# Nanobody side chains at an interface with 4-hydroxy-3-methylbut-2-en-1-yl diphosphate synthase

The target is 4-hydroxy-3-methylbut-2-en-1-yl diphosphate synthase from Bacillota.

Target sequence: MIEKYHGVNVDSLVYSALEEVKVLEDLDFYDIVISIKSSDVNTMIDVNRKISSLCDYPLHLGVTEAGPLYQALVKSSIGMGSLLKDGIGDTIRVSITGDPVQEVKAGKTILKSLGLRRDGIDLVSCPTCSRTSVNLDEIVNEASDRLDELNLNLKVAIMGCPVNGPGEAKEADYGIACAKGYGFLFKKGITIKKVKQEEIVDSLIEEILKDEKNEN

Starting nanobody sequence: DVQLVESGGGLVQPGGSLRLSCAASGFTFSTLNMGWFRQAPGKEREFIGAIQGDTGSTYYEVSEKGRFTISRDNSKNTLYLQMNSLRPEDTAVYYCAANEWTGDYGPKMYWGQGTLVTVSS

All structures and effects on binding described here are computed rather than measured.

## Contacts from CDR3 and CDR2

Round 1 introduces P107M in the binder's CDR3, where proline rests against target M159. The variant ranks worse, so the starting design remains the current lead. It cannot be placed reliably on the target; the loop may depend on proline's rigidity.

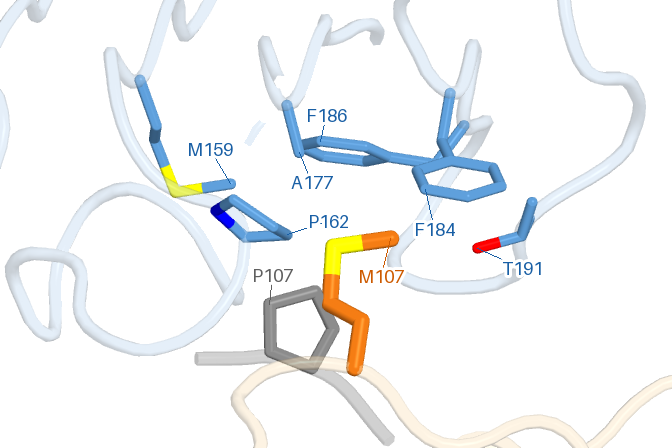
P107M is shown near target M159, F184 and T191, with the old side chain gray, the new one orange and target residues blue. The close-ups each come from a single predicted structure, whose polar contacts are dashed; the text counts only contacts that most of the models share.

Round 2 tests Y59A in CDR2, replacing a tyrosine that hydrogen-bonds to target K187 and D211 and lies against both and K188. The replacement is predicted to strengthen binding and is carried forward. Alanine keeps only the K188 contact, while binder F47 leaves target I190, and binder D54 and E61 lose salt bridges to target K170 and K187, respectively. These losses do not explain the gain, though removing the ring may let the nanobody settle differently.

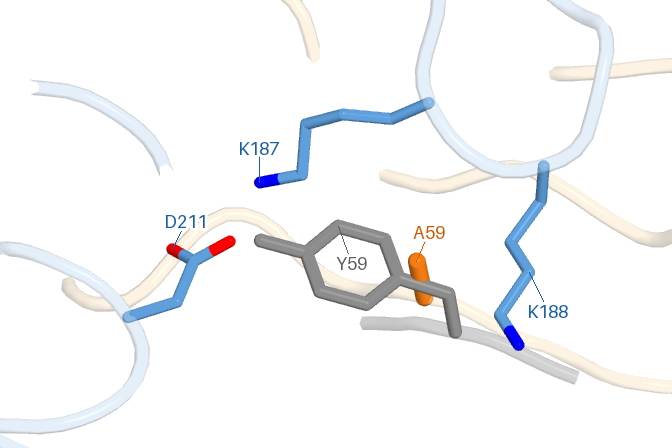
Y59A is shown with target K187, K188 and D211.

## The CDR3 loop

In round 3, W101R replaces a tryptophan that sits against target G165 in the current lead. The ranking is essentially unchanged, and tryptophan stays. Arginine only grazes target G167 and E168, and binder N99 loses contact with target I190. The ring seems dispensable in this pose.

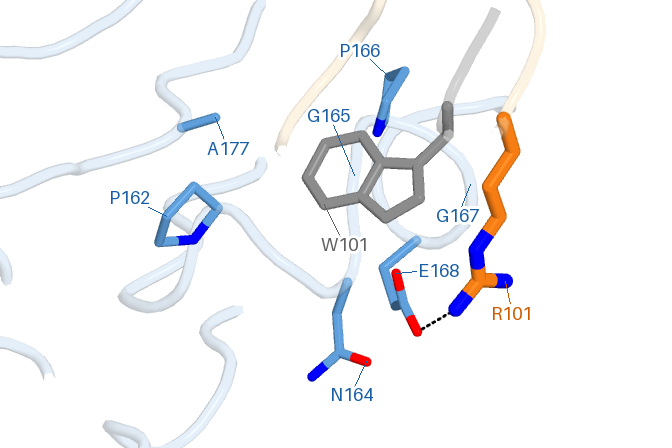
W101R is shown beside target G165, P166, G167 and E168.

Round 4 makes G103A at a glycine that just reaches target P162. The calculation has no clear preference, and the replacement is set aside. Alanine merely brushes target V163, probably too lightly to matter.

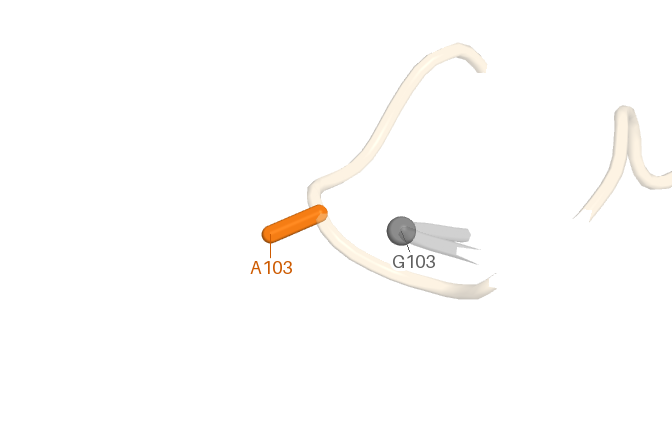
G103A is shown with the old binder overlaid on the new pose and no target residue near enough to draw.

Round 5 brings M109Y, at a methionine lying against target I190 and T191. The variant is a poorer predicted binder and is dropped. Tyrosine keeps only a glancing contact with T191, suggesting that its ring fits this strand badly. Renewed contacts from binder D54 to target K170, and from binder W101 to target A169 and K170, apparently do not compensate.

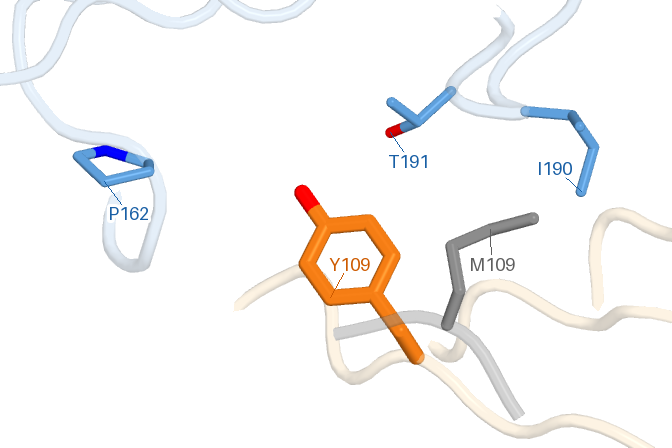
M109Y is shown with target P162, I190 and T191.

In round 6, P107S replaces a proline now in faint contact with target A177 and T191. It is predicted to weaken binding greatly, and proline stays. No dependable binding geometry emerges. Since both methionine and serine are disfavored, proline's backbone constraint probably matters more than side-chain size.

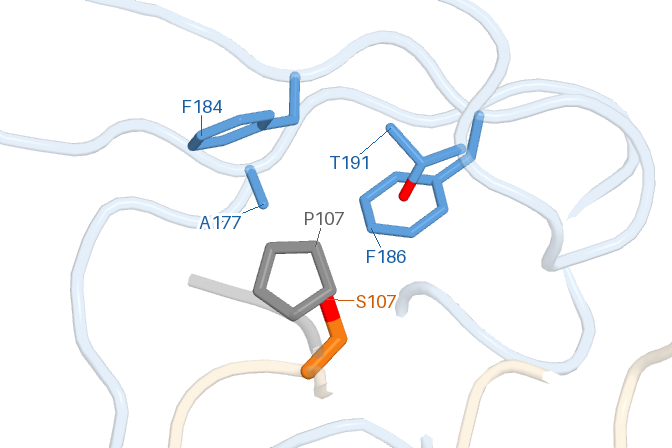
P107S is overlaid on the earlier design's pose, near target A177, F184, F186 and T191.

## Contacts across the three CDRs

Round 7 tests N33T in CDR1, where asparagine hydrogen-bonds to the backbone of target K170 and nestles against K170 and G189. The variant ranks far worse and is discarded. Its position on the target is uncertain, but the shorter, branched threonine may be unable to make that bond.

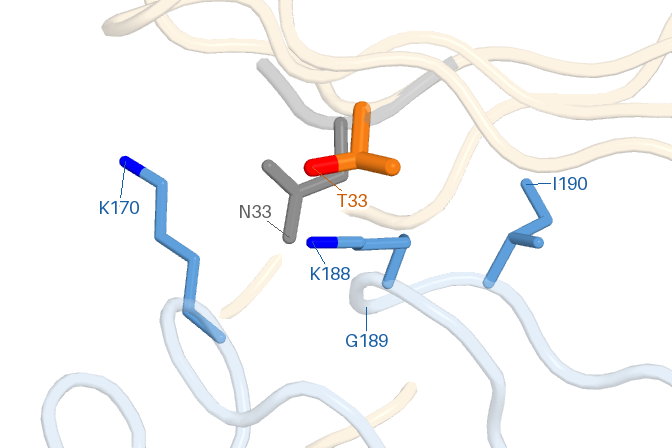
N33T is shown with target K170, K188, G189 and I190.

Round 8 applies G103T to the CDR3 glycine that skims target P162. Predicted binding is about the same, so glycine remains. Threonine lightly touches target V163 and N164, and binder W101 gains contact with target K170. As with alanine, the side chain appears too peripheral to matter.

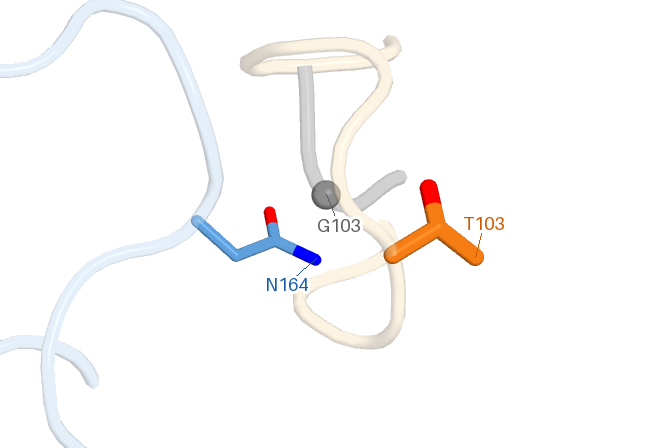
G103T is shown beside target N164.

In round 9, Q52N shortens a CDR2 glutamine that hydrogen-bonds to the backbone of target K170, E171 and A172 and leans on E171 and K188. This is expected to hurt binding and is not kept. Asparagine retains only the K170 bond and K188 contact, although binder W101 gains contact with target K170. The shorter side chain probably cannot reach the rest of this backbone.

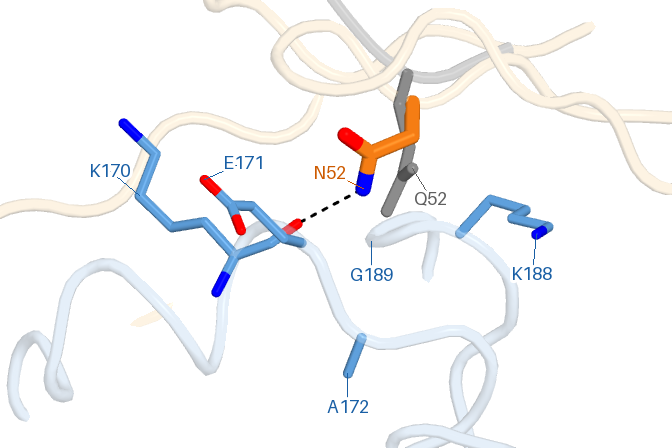
Q52N is shown with target K170, E171, A172 and K188.

Round 10 introduces M109N at the CDR3 methionine contacting target I190 and T191. The calculation favors it, making Y59A+M109N the current lead. Asparagine stays against T191 and hydrogen-bonds to its backbone. Binder W101 takes over from N99 in bonding to the target's G189 backbone and also meets target K170; binder F37 gains target I192, while binder N99 leaves target I190. A compact amide plausibly suits this strand's available backbone better than methionine or tyrosine does.

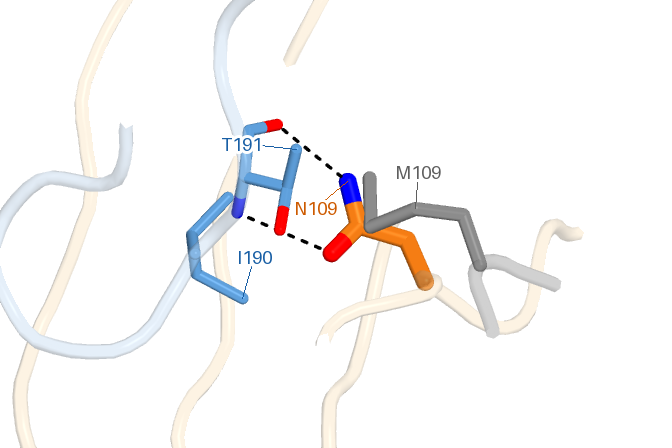
M109N is shown beside target I190 and T191.

## The center of CDR2

Round 11 makes Q52Y at the glutamine bonded to the target's K170–A172 backbone. The result is a much poorer predicted binder, and glutamine stays. The complex cannot be modelled with confidence; the ring may be too bulky, and it lacks the amide's bonding geometry.

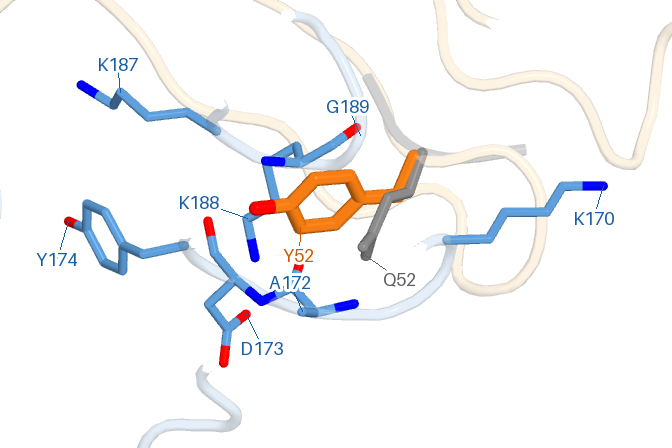
Q52Y is overlaid on the earlier design's pose, near target K170, A172, D173 and K188.

In round 12, A50Q replaces an alanine tucked against target I190. It is strongly disfavored by the calculation and is dropped. No reliable pose is available, but a longer polar side chain would plausibly crowd this nonpolar contact.

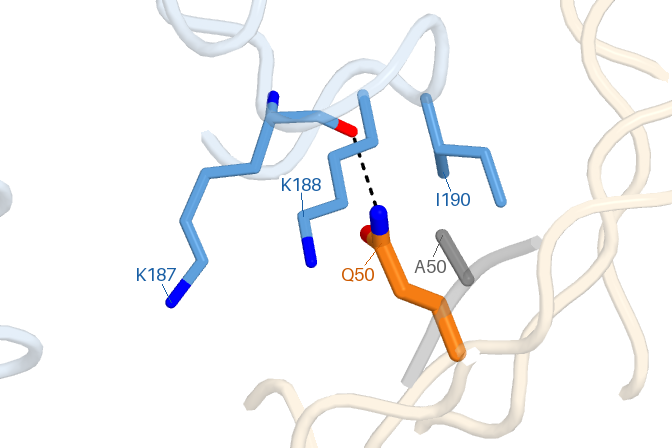
A50Q is shown with target K187, K188 and I190.

Round 13 tests Q52R, again at the glutamine engaging the target's K170–A172 backbone. The variant ranks worse, leaving the current lead in place. Arginine still contacts target E171 and K188 but bonds only to the K170 backbone, and binder T31 and N33 lose their hydrogen bonds to that residue. Together with asparagine and tyrosine, this suggests that the site needs both glutamine's length and its amide.

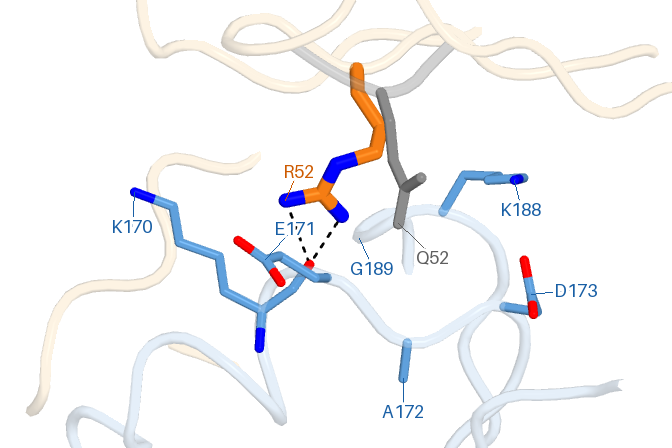
Q52R is shown with target K170, E171, A172 and K188.

## CDR3 and CDR1 positions

Round 14 introduces A97L at the base of CDR3, where alanine scarcely reaches target I190. Binding is predicted to weaken, so alanine stays. Leucine presses against I190, and binder Y60, N99 and G106 gain contacts. However, binder W101 loses its packing against target G189, and binder P107 loses its contact with target A177 and backbone bond to T191. The added bulk may displace CDR3.

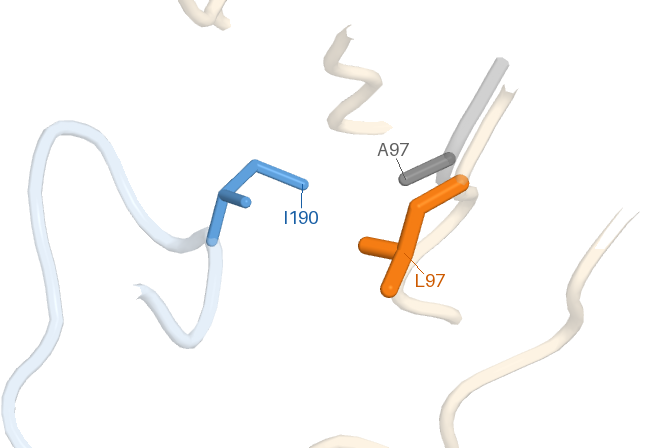
A97L is shown beside target I190.

In round 15, N33D replaces the CDR1 asparagine that bonds to the target's K170 backbone and now contacts G189 and I190. It is expected to hurt binding severely and is not adopted. Aspartate touches K170 and G189 and forms a salt bridge with K170, but cannot donate the backbone bond. Binder N99 gains contacts, while binder P107 and N109 lose their hydrogen bonds to target T191. The charge pair seems a poor substitute for the lost bonds.

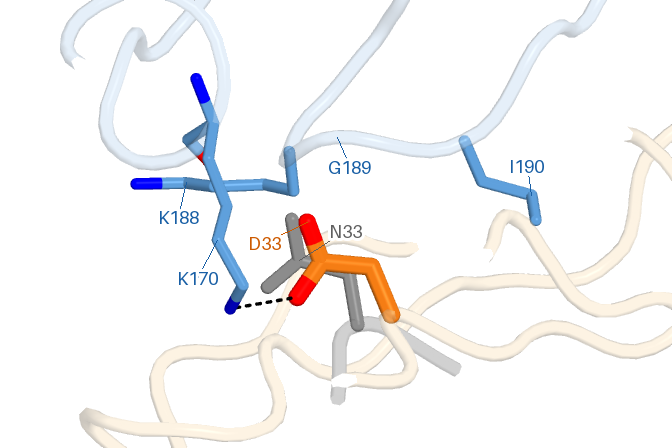
N33D is shown with target K170, K188, G189 and I190.

Round 16 applies Y105N to a CDR3 tyrosine in marginal contact with target P162. The variant is a better predicted binder and becomes the current lead. Asparagine has no persistent target contact, so contacts do not explain the gain; an effect on loop shape is possible.

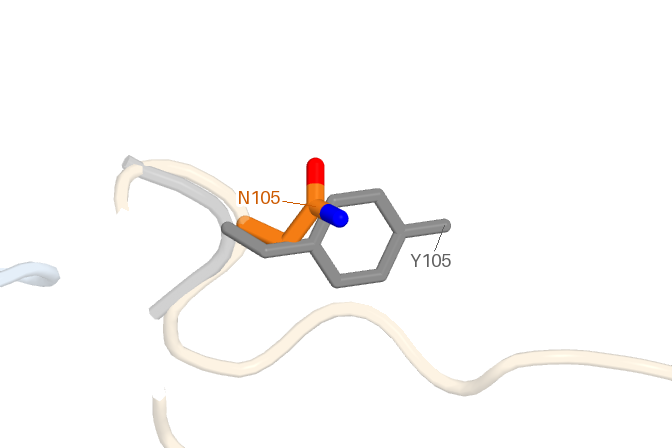
Y105N is shown with no target residue near enough to draw.

## The whole interface

The best design overall is Y59A+Y105N+M109N. It ranks far better than the start, and its interface is predicted with moderate confidence.

Final nanobody sequence: DVQLVESGGGLVQPGGSLRLSCAASGFTFSTLNMGWFRQAPGKEREFIGAIQGDTGSTAYEVSEKGRFTISRDNSKNTLYLQMNSLRPEDTAVYYCAANEWTGDNGPKNYWGQGTLVTVSS

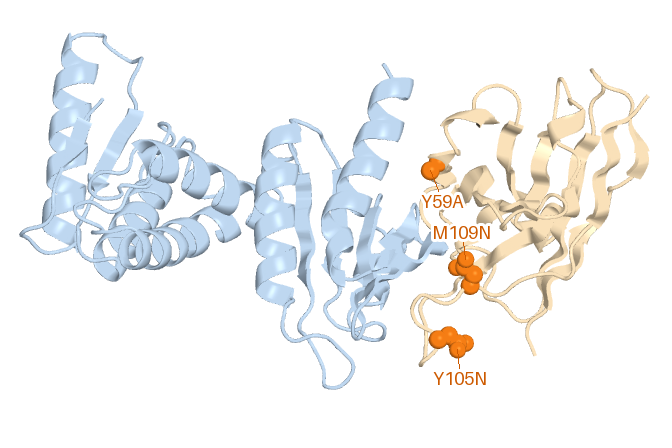
The final complex is shown with the target pale blue, the binder pale orange and the Y59A+Y105N+M109N side chains as orange spheres.

The predictions favor neutral amides that hydrogen-bond to the target's backbone: binder N33 at K170, Q52 along K170–A172, and N109 at T191. Nonpolar contacts surround these bonds. Binder F37, F47 and A50 together cover target I190 and I192, binder P107 meets target P162, A177 and F184, and binder W101 lies among target M159, P166, A169 and F186, although arginine ranks similarly there in an earlier pose. Modelled salt bridges from binder E61 to target K210 and binder K65 to target E215 remain untested.

The calculation prefers alanine at binder positions 50, 59 and 97, proline at 107 and asparagine over tyrosine at 105, while 103 tolerates alanine or threonine. It argues against adding bulk next to target I190, placing tyrosine at binder position 109, replacing P107, or exchanging the amides at 33 and 52, even when a salt bridge results.